Q: What is the target, and where does the binder sit?

A: It is TsaE, a tRNA threonylcarbamoyladenosine biosynthesis protein from Bacteroidota. The binder, a nanobody, lies against its strands and the neighbouring helix and loop residues. All structures and outcomes here come from computation, not experiment.

Q: These are the sequences, numbered sequentially along each chain rather than by an antibody scheme.

Target: MIKHTFFSRQEADNPDIAREILKTCINHRIFAFYGELGAGKTTLIKAFCEALNMQVVVTSPTFNLVNEYTDEKLTVYHFDFYRIKSEIEAYDMGCDEYFDSGNYCFIEWPERIPSLLPDEAVHIHIESLNDHQRMIQVTY

Starting binder: QLQLVESGGGLVQAGGSLRLSCTASGSTSGMGWFRQGPGKEREFVAYINVEDGSTYYADSVKGRFTISRDNAKNTLYLQMNSLKSEDTAVYYCAAAEGGGHELTVWGKGTRVTVSS

A model of the two together, with the target as the first chain:
Amino acid sequence: MIKHTFFSRQEADNPDIAREILKTCINHRIFAFYGELGAGKTTLIKAFCEALNMQVVVTSPTFNLVNEYTDEKLTVYHFDFYRIKSEIEAYDMGCDEYFDSGNYCFIEWPERIPSLLPDEAVHIHIESLNDHQRMIQVTY
Amino acid sequence: QLQLVESGGGLVQAGGSLRLSCTASGSTSGMGWFRQGPGKEREFVAYINVEDGSTYYADSVKGRFTISRDNAKNTLYLQMNSLKSEDTAVYYCAAAEGGGHELTVWGKGTRVTVSS
Repeated sequence: MIKHTFFSRQEADNPDIAREILKTCINHRIFAFYGELGAGKTTLIKAFCEALNMQVVVTSPTFNLVNEYTDEKLTVYHFDFYRIKSEIEAYDMGCDEYFDSGNYCFIEWPERIPSLLPDEAVHIHIESLNDHQRMIQVTY
Repeated sequence: QLQLVESGGGLVQAGGSLRLSCTASGSTSGMGWFRQGPGKEREFVAYINVEDGSTYYADSVKGRFTISRDNAKNTLYLQMNSLKSEDTAVYYCAAAEGGGHELTVWGKGTRVTVSS
């Protein structure tokens, strides 16, 4: 069931939207980002990291499956499952251990691992309205 | 405090037209129409950015529906042309309060039934 719907008019809106989502979902750590190629999943994940006050360079881990961003206070795991051939690859790299770590997990292409996502995951759907505008729907 | 009141729903034959209205009691930064058909989840129909007037439509309604706004009356419209039985739904108006990004205010809905 959709809990929240946001409209991002431009990329500069995304950090405020991310802060609102993180505040509402204060007890959640697993965030699954859905959207077609080019919908802005990585861009929104950058905004989440900014909302967590992390000064890190965020890039999609398309080939290595997971990036770790860490500072003195937080660790964030950023997944991109676009290229996996089966869920077994995600299981074999130990994604369940990452999800159980208590650290933030931001997951691109979560539809590639439907049976491995925890029930408590926050689902974030991004739809392109035009070149700049997005509708962001949050389910949890 | 912000309230949205929809009107204009009704029964219409396939191929017909209908115009929905939604009056807002306060300031909005963006407004949209959503609909929920029988046995379906609520889905996006159309959106208008109040500040620059840009619009966006779901693919299923492009070319048939037109969203517009009368700023003086604080009223959102949805002109629905070439109606199909698949357009049968309860139509909801939704709005973000001024300056906000989230659609936090929803109307109670107005029913549209398209008969074949």

Call the best design so far the reference. The first round tries H101I. Binder H101 pairs backbones with target F7 and rests against target D13 and I17. Is the edit predicted to improve on the reference?

A: No, it is a step backward. Isoleucine keeps the pairing and I17 but loses D13, and binder S54 loses its hydrogen bond to target Q133. A purely nonpolar side chain probably suits the acidic D13 poorly.

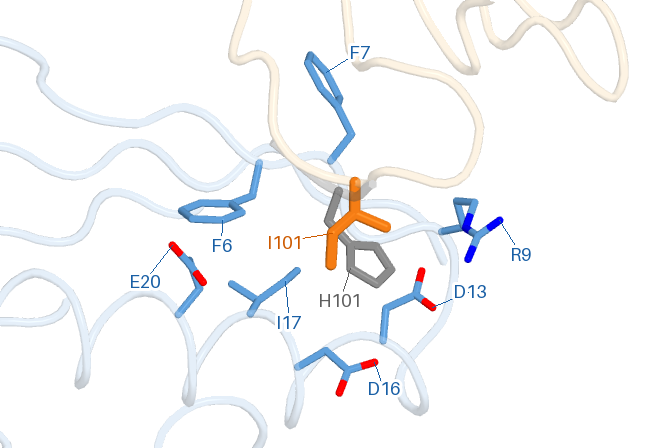
H101I near target F7, D13 and I17, with the old side chain gray, the new one orange and target residues blue. Throughout, dashed lines are the polar contacts of just the one model drawn; a bond that most other predictions lack is treated as absent in the text.

Q: Binder Y47 lies against target F7 and L129. How would Y47R change engagement?

A: It weakens predicted engagement. Arginine retains only F7, and although binder F34 now meets target T5, the S54 bond disappears again. A flexible, charged side chain may fit this hydrophobic patch badly.

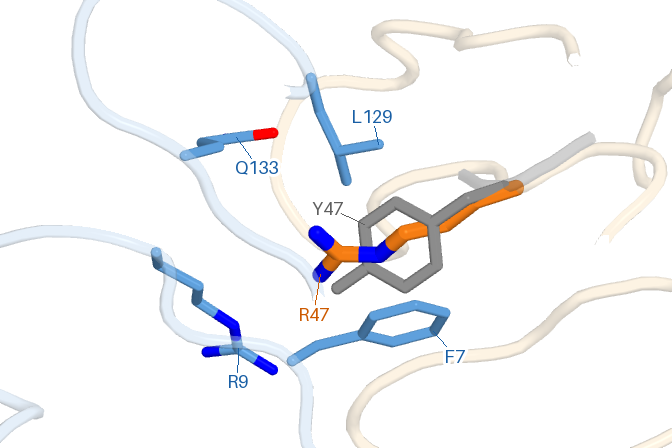
Y47R near target F7, L129 and Q133.

Q: Binder E102 hydrogen-bonds to target H4 and touches H4 and F6, close to the target's like-charged E20. Could E102R cost some grip?

A: Yes, the modelled grip loosens. Arginine keeps those contacts and removes the like-charge pairing, so the contacts do not explain the result.

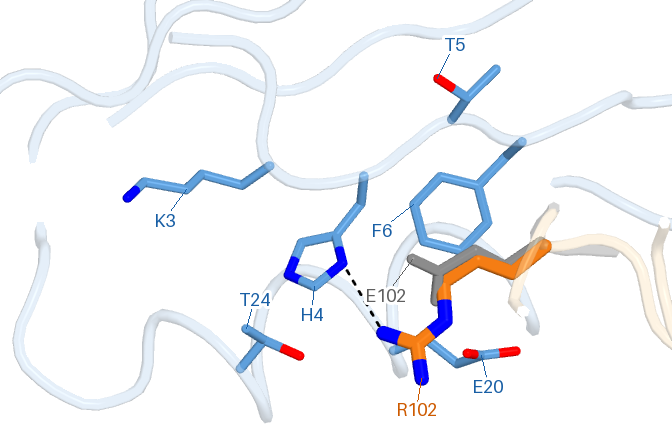
E102R near target H4, F6 and E20.

Q: Back at binder Y47, beside target F7 and L129, is Y47F a predicted improvement?

A: No, it is roughly equal, and the reference stays. Phenylalanine touches only F7, as arginine does, suggesting that the ring matters more than the hydroxyl or the L129 contact.

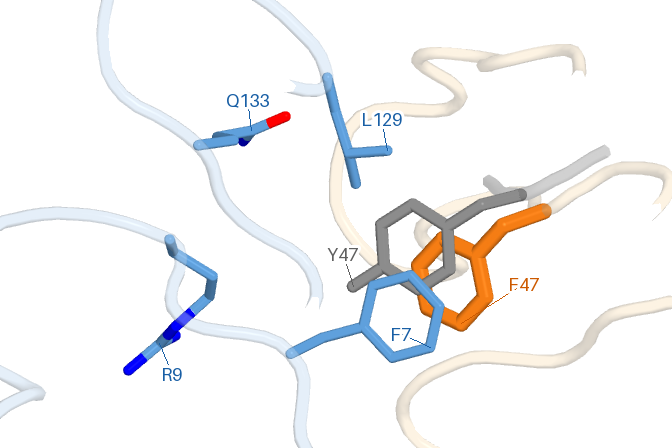
Y47F near target F7, L129 and Q133.

Q: Binder E51 forms a salt bridge with target R9, binder E97 has no lasting contact, and binder E102 sits on target H4 and F6. How would E51Y, E97P and E102R together change engagement?

A: They are predicted to weaken it. Tyrosine leans on R9 without the salt bridge, proline makes no steady contact, and arginine adds a hydrogen bond to target T24. E102R is unfavorable alone and may contribute, but this round cannot apportion the loss.

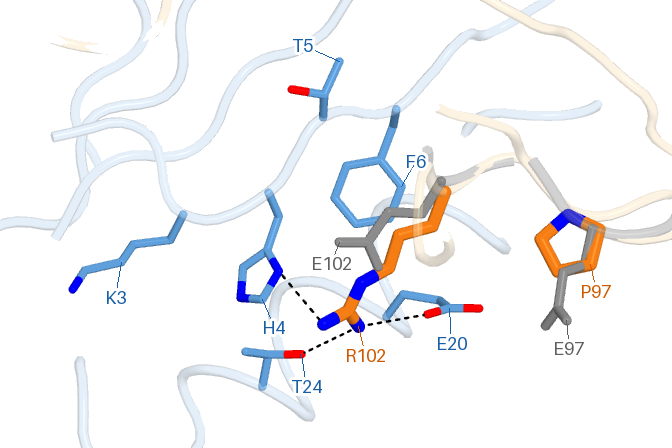
E102R and E97P, with target H4, F6, E20 and T24.

Q: Could E51D, shortening the binder's salt-bridge partner for target R9, cost some grip?

A: No, the expected grip stays about as before, and the edit is not kept. Aspartate hardly reaches R9, so the bridge seems dispensable.

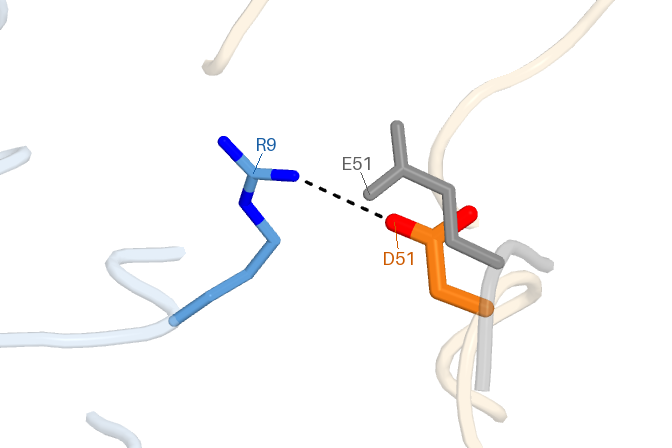
E51D near target R9.

Q: Binder N49 grazes target R9 and Q133. Binder Y56 hydrogen-bonds to the target's S128 backbone and touches its L129, while binder L103 pairs backbones with target T5 and contacts T5 and F7. Do N49E, Y56F and L103Q together improve on the reference?

A: No, they are a large predicted step backward. No reliable pose emerges, leaving no new contacts to interpret. Making position 103 polar or 49 charged could be responsible, but neither is isolated.

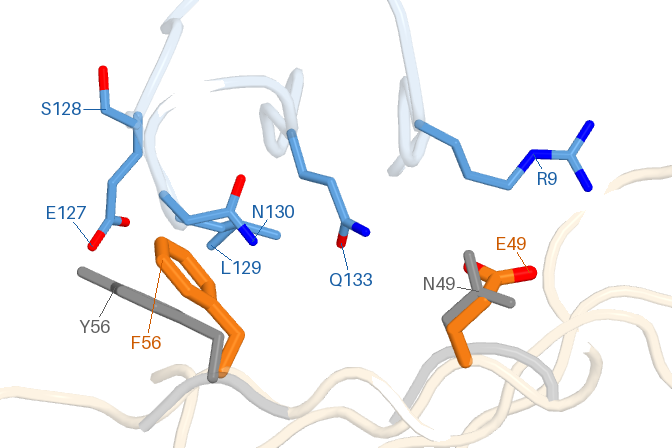
Y56F and N49E laid onto the earlier design's pose, near target R9, S128, L129 and Q133.

Q: How would H101Y change engagement where the binder's histidine meets target F7, D13 and I17?

A: It strengthens computed engagement and becomes the reference. Tyrosine keeps those contacts, reaches target D16 and hydrogen-bonds to both aspartates. A longer aromatic side chain with a polar tip plausibly suits this acidic stretch of helix.

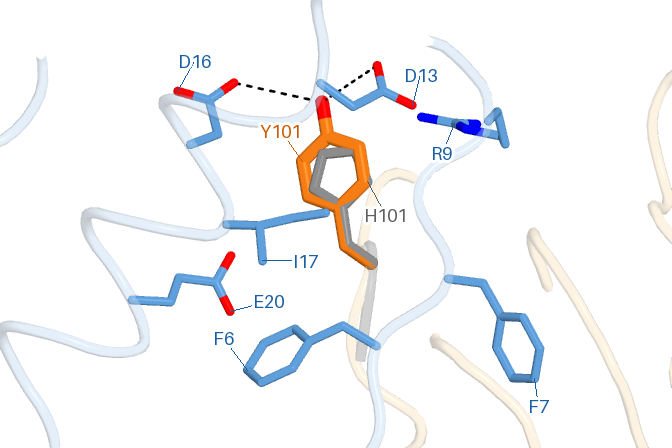
H101Y near target F7, D13, D16 and I17.

Q: Could Y47W, enlarging the binder's ring beside target F7 and L129, cost some grip?

A: Yes, the predicted grip loosens. Tryptophan keeps only F7, and the pose shifts. Binder F34 and F44 gain target M135 and L129 respectively, while binder Y56 and L103 lose target L129 and F7. The double ring may be too bulky for the original arrangement.

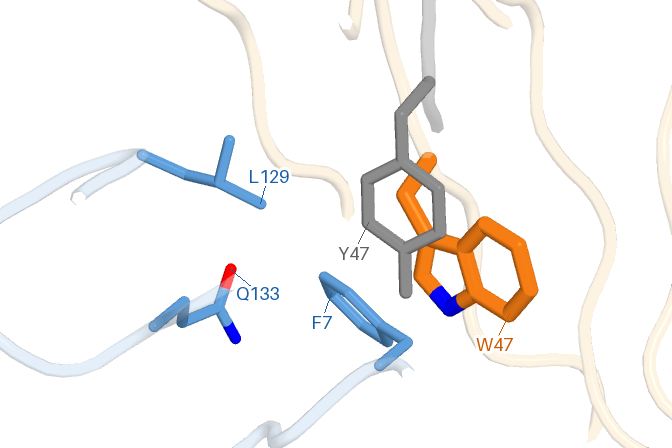
Y47W near target F7, L129 and Q133.

Q: Binder G30 makes no persistent contact with the target. Is G30I predicted to improve on the reference?

A: Yes, and it is carried forward with H101Y. Isoleucine settles against target F7 and R9, and binder Y47 gains a hydrogen bond to target Q133. The branched hydrocarbon probably fills space that glycine leaves empty.

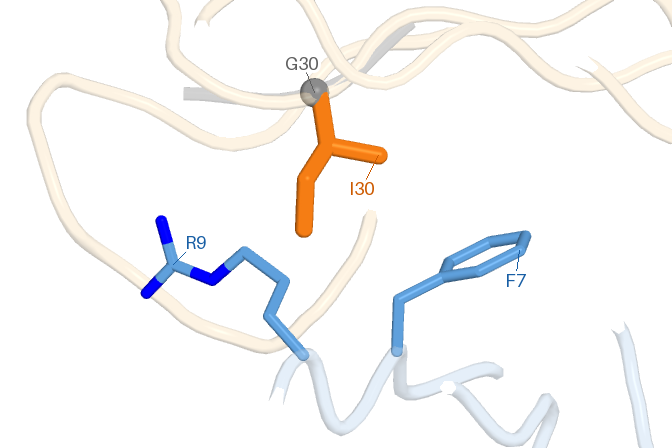
G30I near target F7 and R9.

Q: Binder E97 still lacks a steady contact, Y101 meets target F7, D13, D16 and I17, and binder L103 lies on target T5 and F7. How would E97P, Y101H and L103I change engagement?

A: Together they strengthen predicted engagement, and all three enter the reference. Histidine gives up D16, isoleucine keeps the T5 backbone bond but packs only against F7, and binder N49 now rests on target R9. Proline has no steady contact, though it might stiffen the loop, while isoleucine may favor a strand-like backbone. No single edit can take the credit.

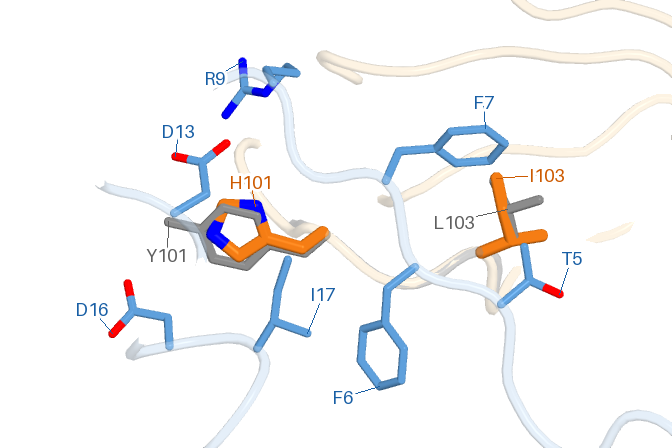
Y101H and L103I near target T5, F7, D13, D16 and I17.

Q: Binder Y56 now hydrogen-bonds to target E127 and lies against E127 and L129. Could Y56M cost some grip?

A: Yes, the modelled grip loosens sharply. Methionine retains only L129, and binder N49 loses a hydrogen bond to target Q133. A flexible chain may be a poor substitute for a flat, rigid ring here.

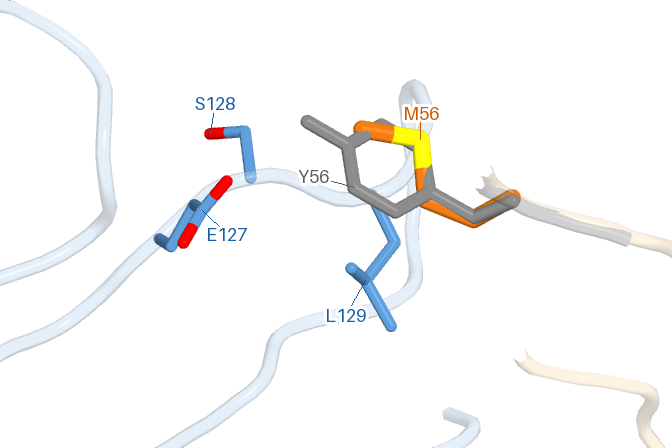
Y56M near target E127, S128 and L129.

Q: Binder I30 touches target F7 and R9. Is I30N a predicted improvement?

A: No, it is a large step backward. Asparagine keeps F7, but both it and binder N49 lose R9. As the two side chains are similar in size, isoleucine's nonpolar surface and shape probably matter.

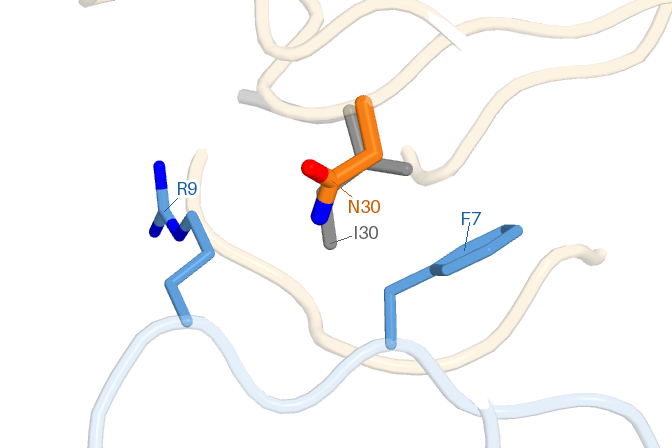
I30N near target F7 and R9.

Q: Binder Y47 now contacts target F7 and L129 and hydrogen-bonds to target Q133. How would Y47S change engagement?

A: It greatly weakens predicted engagement. Serine holds only F7, and binder N49 comes off target R9. Serine is probably too small to fill the space a six-membered ring occupies.

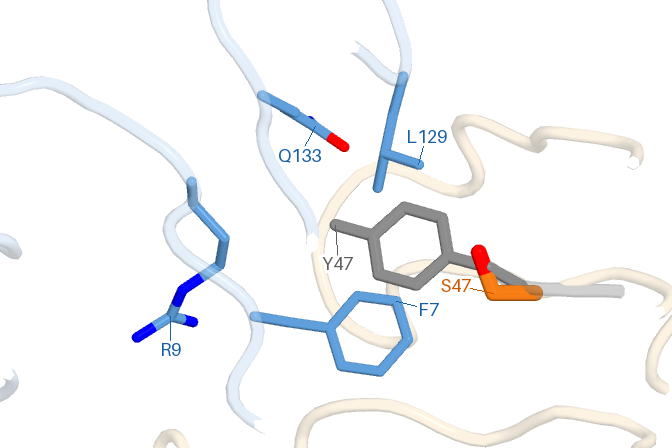
Y47S near target F7, R9, L129 and Q133.

Q: Could Y56F cost some grip, given that binder Y56 bonds to target E127 and touches E127 and L129?

A: No, the expected grip stays about the same, and the reference stands. Phenylalanine contacts only L129, just like methionine, so contacts alone do not separate them. The ring, rather than the hydrogen bond, appears to be what counts.

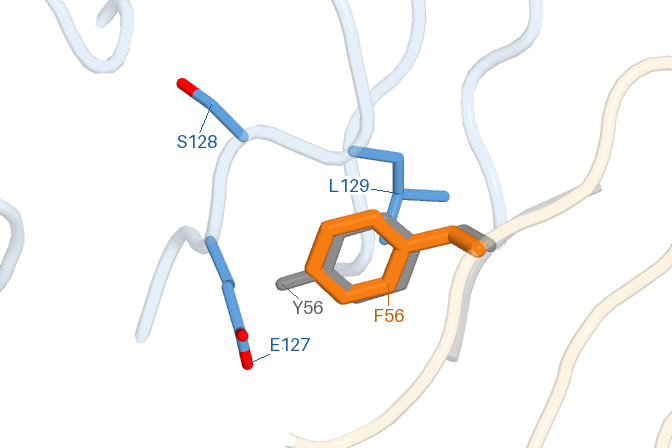
Y56F near target E127, S128 and L129.

Q: Which design is best overall?

A: The one carrying G30I, E97P and L103I, with histidine restored at 101. It is predicted to be far better than the start, and its interface is modelled with confidence.

Final binder: QLQLVESGGGLVQAGGSLRLSCTASGSTSIMGWFRQGPGKEREFVAYINVEDGSTYYADSVKGRFTISRDNAKNTLYLQMNSLKSEDTAVYYCAAAPGGGHEITVWGKGTRVTVSS

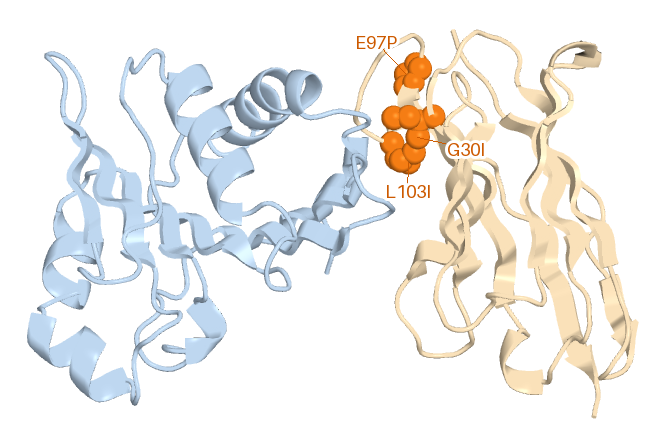
The final complex, with the target pale blue, the binder pale orange and side chains that differ from the start as orange spheres.

Q: What does this target want from a binder?

A: The predictions favor surrounding target F7 with hydrophobic side chains: binder I30, F44, Y47 and I103. Binder positions 101 and 103 also pair with the target backbone at F7 and T5, while binder E102 holds target H4 and F6.

On the binder, they favor isoleucine at 30, tyrosine or phenylalanine at 47 and 56, and a polar aromatic at 101, where tyrosine beats histidine as a single edit. P97 and I103 are supported only in combination, and either acid serves at 51. They disfavor asparagine at 30, serine, arginine or tryptophan at 47, methionine at 56, isoleucine at 101 and arginine at 102, despite the target's nearby negative charge.